# A nanobody against a bacterial single-stranded DNA-binding protein

A strand-borne glutamate, flanked by hydrophobic side chains, marked this site on a single-stranded DNA-binding protein from Betaproteobacteria. The structures here were computed, and every effect on binding is a prediction drawn from them, not a measurement.

Target, possibly a single domain: MSTPQEAIKLNLKPNQSVLRGRVNTIRKSEEFFYTEVTLPAPDEYSPPATVEVRSKKRIGQSGETIECLVSCGGYRGKSFVYTDKETGERFSRRPVVNSYYALED

Starting nanobody: EVQLVESGGGLVQPGGSLRLSCAASGYTSSLLVRGWYRQAPGKGREFVAAIDVTGGTNYADSVKGRFTISRDNSKNTVYLQMNSLRAEDTAVYYCAAGSLFDPDNKYWGQGTQVTVSS

Modelled complex:
């Protein structure tokens, strides 16, 4: 059954995206589920990416391919200090933690 | 397992209105496109309207300006408001829910009859 009139244009807001990928693992912590999703490789020369999606409701099962509307966000992680092995210089880093937040739970 | 249940069909006079509802249960988080199709006796199933997770819509040319698809995410329900009904709108209306990227991967309801007659 072919339906050429089904084509629709997504009305994405800034910093939103639709992810498609395979669910690896799911964990629940406090009020949220954290779903690890393997995204398809963008081409034959690139590895698949793995991302984490936070949601209030479970969004899939392990092994399932899912599609999910998300907002792109993140936060600063804890500071740590390291020393350059060759120069002795001390550096402080606060890593950025990227995150995807499920919409339409 | 996803289940879709249509309601709101019935008999209506030409020029009248009906609102169809499609309630979904089960895992619907990966079903980013919801839609309505119809099938008249002796004809194939044809597209009527679709709405995606961002609110983007599309309509068959035969229903543009008369039908409006909408959704209520709190009830996991999609609606089809049908105005200015005509005899040729007589059909069994099926709701569908499916993949954004694989359009043939859909779940279907059992259908609700709409009859437009004097």
């Amino acid at each position: 059954m072919s339906t050429p009139q089904e084509a629709i244009k997504l009305n994405l807001k800034p910093n939103q995206s639709v992810l498609r990928g395979r669910v690896n693992t799911i964990r629940k912590s406090e009020e949220f589920f954290y779903t690890e999703v393997t995204l398809p490789a963008p081409d034959e020369y690139s590895p698949p990416a793995t991302v984490e999606v936070r949601s209030k409701k479970r969004i899939g099962q392990s092994g399932e391919t899912i599609e999910c509307l998300v907002s792109c966000g993140g936060y600063r992680g804890k500071s740590f200090v390291y020393t350059d092995k060759e120069t002795g210089e001390r550096f402080s880093r606060r890593p950025v933690v990227n995150s995807y937040y499920a919409l339409e739970d | 397992e996803v289940q879709l249940v249509e309601s709101g069909g019935g008999l209506v006079q030409p020029g009248g209105s009906l609102r169809l509802s499609c309630a979904a249960s089960g895992y619907t988080s990966s079903l980013l496109v919801r839609g309505w199709y119809r099938q008249a006796p002796g004809k194939g199933r044809e597209f009527v309207a679709a709405i995606d997770v961002t609110g983007g819509t599309n309509y068959a040319d035969s229903v543009k300006g008369r039908f409006t698809i909408s959704r209520d995410n709190s009830k996991n329900t999609v609606y089809l408001q049908m105005n200015s009904l005509r005899a040729e709108d007589t059909a069994v209306y099926y709701c569908a829910a499916g993949s954004l990227f694989d359009p043939d991967n859909k779940y279907w309801g059992q259908g609700t009859q709409v009859t437009v007659s004097s």

Numbering runs sequentially along each chain, without an antibody scheme. That glutamate, the target's E67, initially met the binder's L32, S99, L100 and F101. CDR1 also reached target residues R58–Q61, while CDR2 lay along I8–N11 and against L69. Each round tested substitutions on the parent, the best design up to that point.

## Round 1: G55N

For the G55N variant, we'd expect stronger binding than the starting design's. This CDR2 glycine had only grazed the target's N11, whereas the asparagine hydrogen-bonded to it through its own backbone, although binder V33 eased away from target I8. The benefit may therefore have come from local loop geometry. G55N was carried forward.

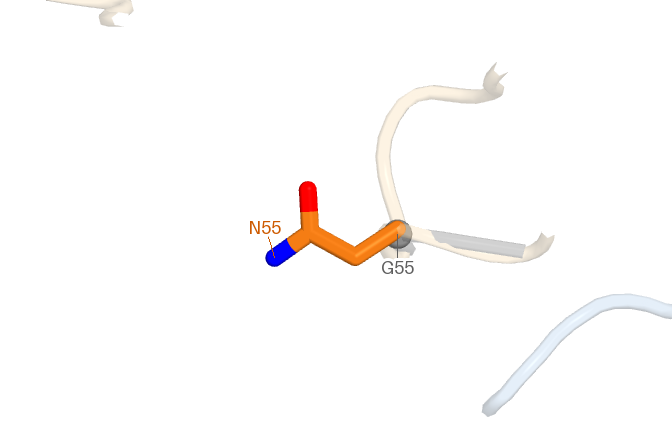
G55N, with no target residue near enough to draw; close-ups show old side chains in gray, new ones in orange and target residues in blue. In every panel, a dashed line is a polar contact in that particular model; the discussion ignores those that don't recur across predictions.

## Round 2: D52E and G56S

With D52E and G56S, the binder was predicted to grip the target less well. In CDR2, E52 kept the aspartate's contacts with target I8 and L10, and S56 added a hydrogen bond to the target's K9 backbone. Binder N55 lost its bond to N11, perhaps offsetting that gain. Neither substitution was kept.

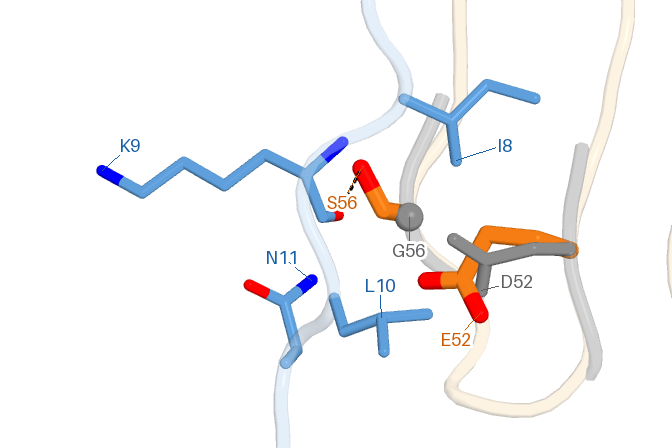
D52E and G56S beside target I8, K9, L10 and N11.

## Round 3: Y27D and G56L

The computed affinity of the Y27D and G56L variant was far below the parent's, and it was discarded. Y27, in CDR1, had brushed target R58 and I59, while G56 lay lightly against I8, K9 and N11. Leucine might have crowded that loop, but the variant could not be placed reliably enough to tell.

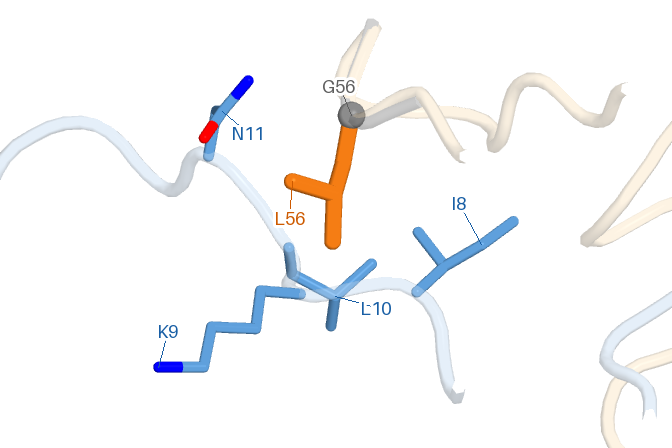
G56L laid onto the parent's pose, near target I8, K9, L10 and N11.

## Round 4: V33A

In the modelling, V33A appeared to compromise binding severely, leaving no credible arrangement of the complex. This CDR1 valine had made only glancing contact with target I8, which does not explain so large an effect. It may have supported the binder's own loops, and it stayed.

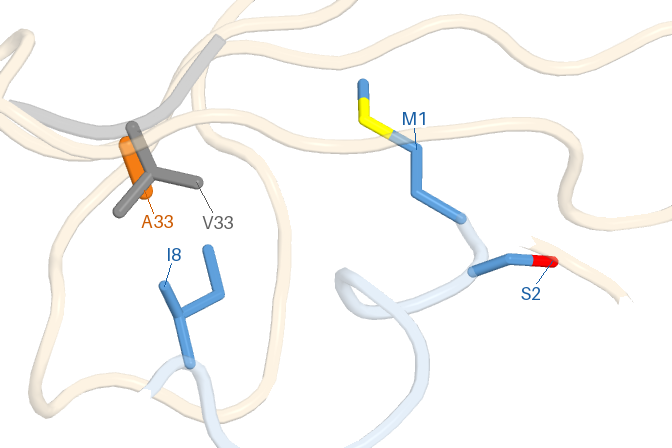
V33A with target M1, S2 and I8.

## Round 5: L32I and L100P

L32I with L100P was expected to weaken binding greatly, and the pair was dropped without a dependable pose. Binder L32 had rested against target E67. L100, in CDR3, had covered target L10 and V18 and hydrogen-bonded to E67 through its backbone. Proline lacks an amide hydrogen and restricts the chain, a plausible cause, though L32I may have contributed.

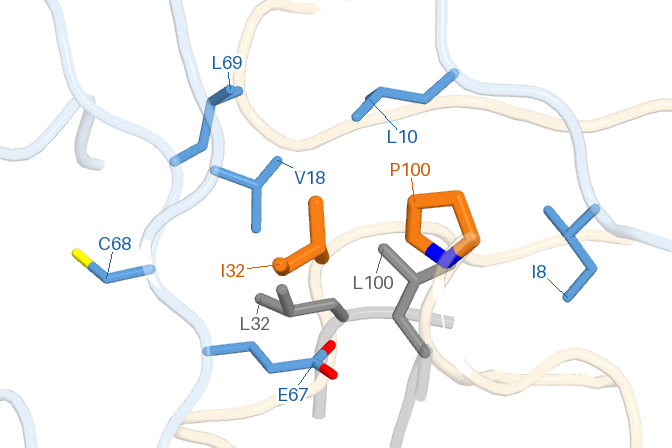
L32I and L100P among target I8, L10, V18, E67 and L69.

## Round 6: D52I and S99H

For D52I with S99H, we'd expect weaker binding than the parent's. I52 still met target I8 and L10. In CDR3, H99 leaned on E67 and bonded to target Q5 through its backbone, but lost the serine's hydrogen bond to E67. Binder T54 and N55 also lost their bonds to N11. New contacts with target P4, Q5 and L10 apparently did not compensate, so the parent stood.

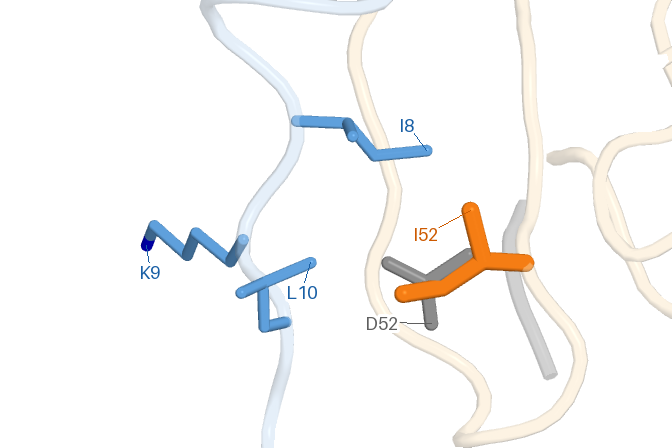
D52I beside target I8, K9 and L10.

## Round 7: Y27N and N55G

With Y27N and N55G, the modelled grip on the target loosened. N27 skimmed the target's R58 loop much as tyrosine had, while restoring G55 removed the bond to N11. Binder N73 gained a hydrogen bond to target D105. The result fitted round 1, although Y27N could have shared the cost, and N55 remained.

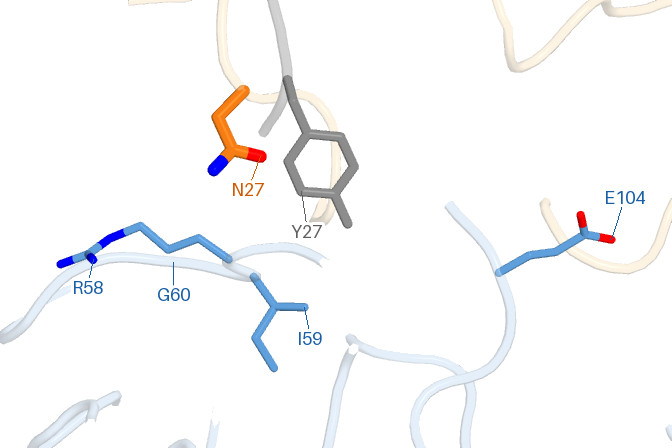
Y27N near target R58, I59, G60 and E104.

## Round 8: Y27A

The Y27A variant's predicted affinity was about the same as the parent's. Alanine gave up the tyrosine's faint contacts with target R58 and I59, suggesting that the ring contributed little in this pose. The parent was retained.

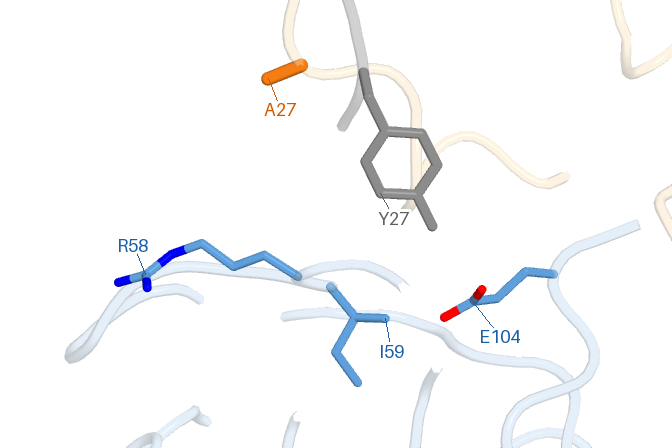
Y27A with target R58, I59 and E104.

## Round 9: D52N

D52N appeared neutral in the calculations and was not adopted. Asparagine preserved the contacts with target I8 and L10 and added a hydrogen bond to the K9 backbone. Binder Y27 engaged target R58 and Q61, while N55 released N11. The charge at position 52 thus seemed dispensable.

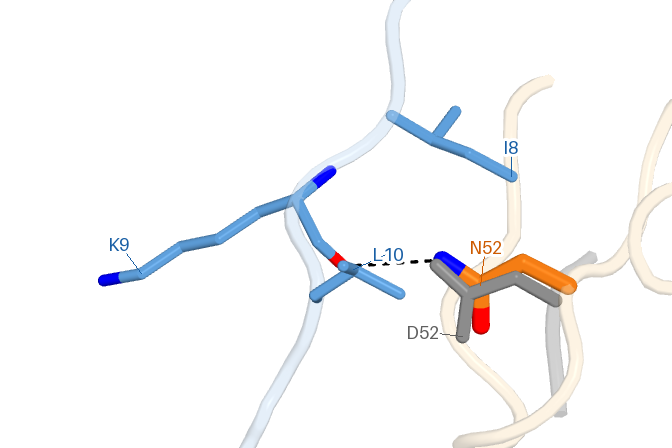
D52N beside target I8, K9 and L10.

## Round 10: V53Y and N55D

V53Y with N55D was expected to weaken binding sharply, and both were set aside. Binder V53 had sat against target L69 and E104, with N55 bonded to N11. A bulky ring might not fit there, and extra negative charge might be unwelcome near E104 and D105. With no trustworthy pose, both ideas remained conjecture.

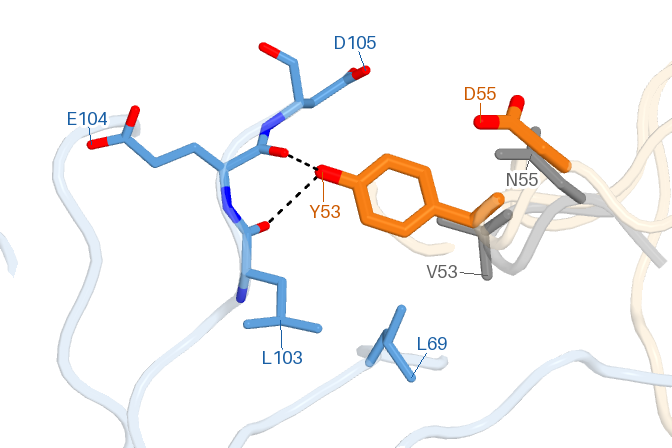
V53Y and N55D near target L69, L103, E104 and D105.

## Round 11: S99G and F101D

For S99G with F101D, we'd expect much weaker binding than the parent's. Binder S99 had hydrogen-bonded to target E67, and F101 had lain across V18, R20 and E67. The pair removed a hydroxyl and an aromatic face while putting a carboxylate near the glutamate, any of which could have hurt. The variant found no convincing placement and was dropped.

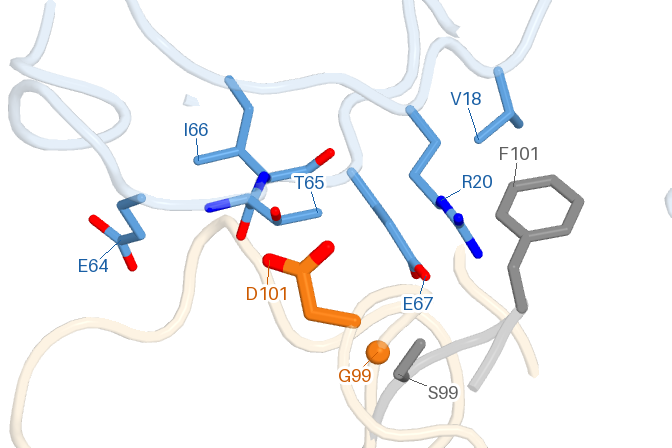
F101D and S99G laid onto the parent's pose, near target V18, R20, I66 and E67.

## Round 12: Y27W and I51V

With Y27W and I51V, the binder was predicted to hold the target about as well as before. The larger ring settled against target I59 and G60, V51 in CDR2 stayed marginal to I8, and binder D102 formed a salt bridge with target R20. These additions brought no evident net benefit, and the parent stayed.

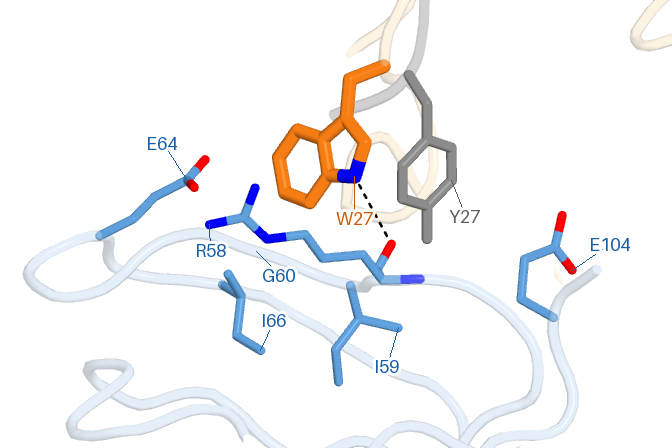
Y27W near target R58, I59, G60 and I66.

## Round 13: V33I and G56D

The computed affinity of the V33I and G56D variant was lower than the parent's, so it was not kept. I33, like valine, only grazed target I8. D56 lay against target K9 and bonded to its backbone, and binder Y27 met R58, but N55 lost N11. The exchange echoed round 2, again without isolating position 56.

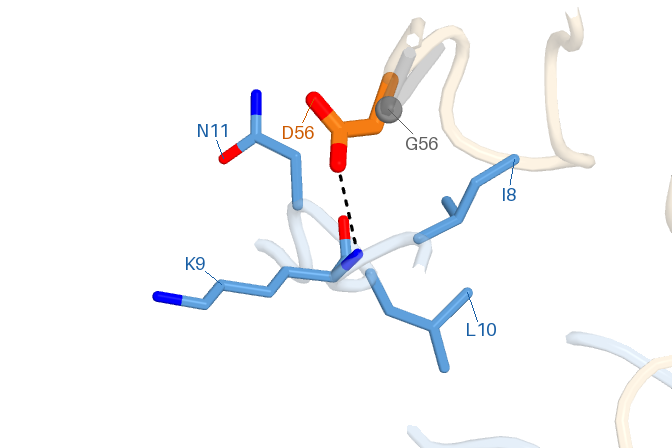
G56D beside target I8, K9, L10 and N11.

## Round 14: S29W and K106N

S29W with K106N appeared to boost binding in the model, and this variant became the parent. In CDR1, S29 had skimmed target I59, I66 and E67. Tryptophan spread over R58, I59 and G60, and its backbone hydrogen-bonded to that of E67. In CDR3, N106 brushed target T3 and P4, where lysine had made no lasting contact.

The pose shifted, bringing binder Y27 against target Q61 and T65. Binder D52 left I8, and the backbone bonds from N55 to N11 and from F101 to E67 disappeared. The indole's broad surface offered a likely explanation for the gain, but neither substitution was tested alone.

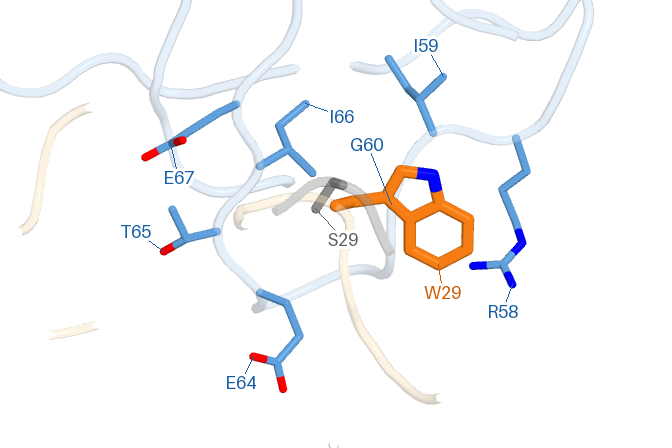
S29W with target R58, I59, G60, I66 and E67.

## Round 15: S99N and F101P

S99N with F101P was expected to weaken binding drastically, with no reliable complex emerging, and the parent stood. Binder S99 had by now been hydrogen-bonding to both target R20 and E67, with F101 covering those residues and V18. Losing the ring and constraining CDR3 could have disrupted this cluster, as could lengthening the serine.

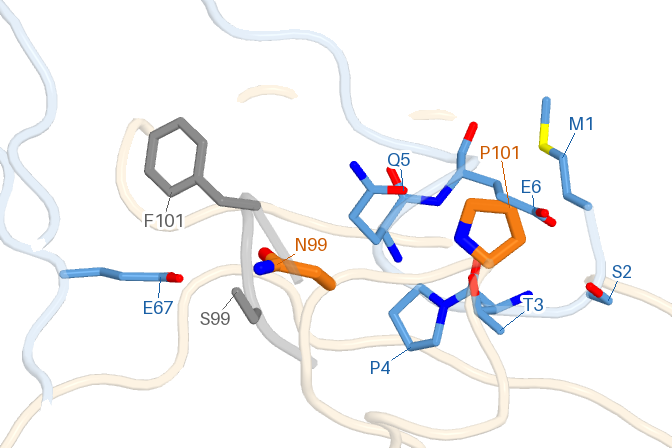
F101P and S99N laid onto the parent's pose, near target P4, Q5, E6 and E67.

## Round 16: S99I

For the S99I variant, we'd expect weaker binding than the parent's. Isoleucine touched target E67 and bonded to Q5 through its backbone, but could not replace the hydroxyl's bonds to R20 and E67. CDR1 also rearranged, with W29 losing its backbone pairing with E67, although binder S30 and F101 gained bonds to that residue. This lone substitution suggested that a small polar side chain suited the charged pair better, and serine stayed.

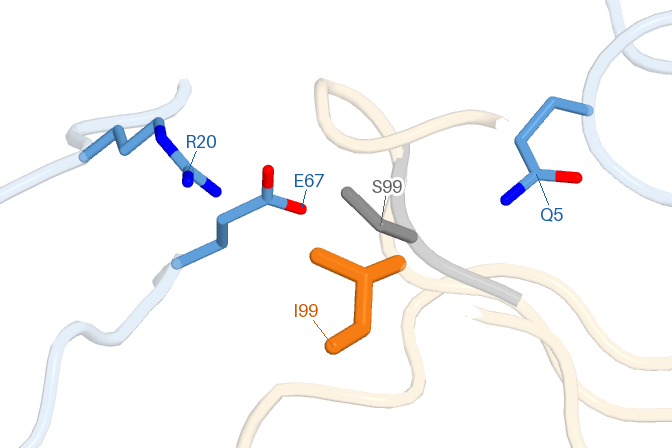
S99I with target Q5, R20 and E67.

## What the predictions favor

The best design came from round 14 and carried S29W, G55N and K106N. It was predicted to bind far better than the starting nanobody, with moderate confidence in its interface.

Final nanobody: EVQLVESGGGLVQPGGSLRLSCAASGYTWSLLVRGWYRQAPGKGREFVAAIDVTNGTNYADSVKGRFTISRDNSKNTVYLQMNSLRAEDTAVYYCAAGSLFDPDNNYWGQGTQVTVSS

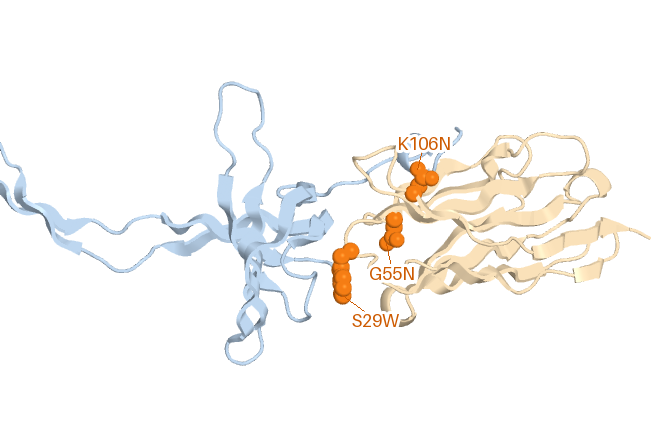
The final complex, with the target pale blue, the binder pale orange and side chains differing from the start as orange spheres.

The predictions favored a small hydroxyl at binder position 99 for target R20 and E67, followed by hydrophobic L100 against I8, L10 and V18, and aromatic F101 across V18, R20 and E67. In CDR1, they favored a broad ring at 29 over target R58–G60, at least together with N106, and valine at 33. In CDR2, compact V53 met target L69, T54 bonded to the N11 backbone, and asparagine was preferred to glycine at 55, even though its bond to N11 did not survive the shift.

Position 52 accepted asparagine, and position 27 tolerated both small and large side chains before the pose moved. The models argued against shrinking V33 or putting isoleucine at 99. Prolines at 100 or 101, aspartate at 101, tyrosine at 53 and any side chain at 56 also looked best avoided, though each was tested only alongside another substitution.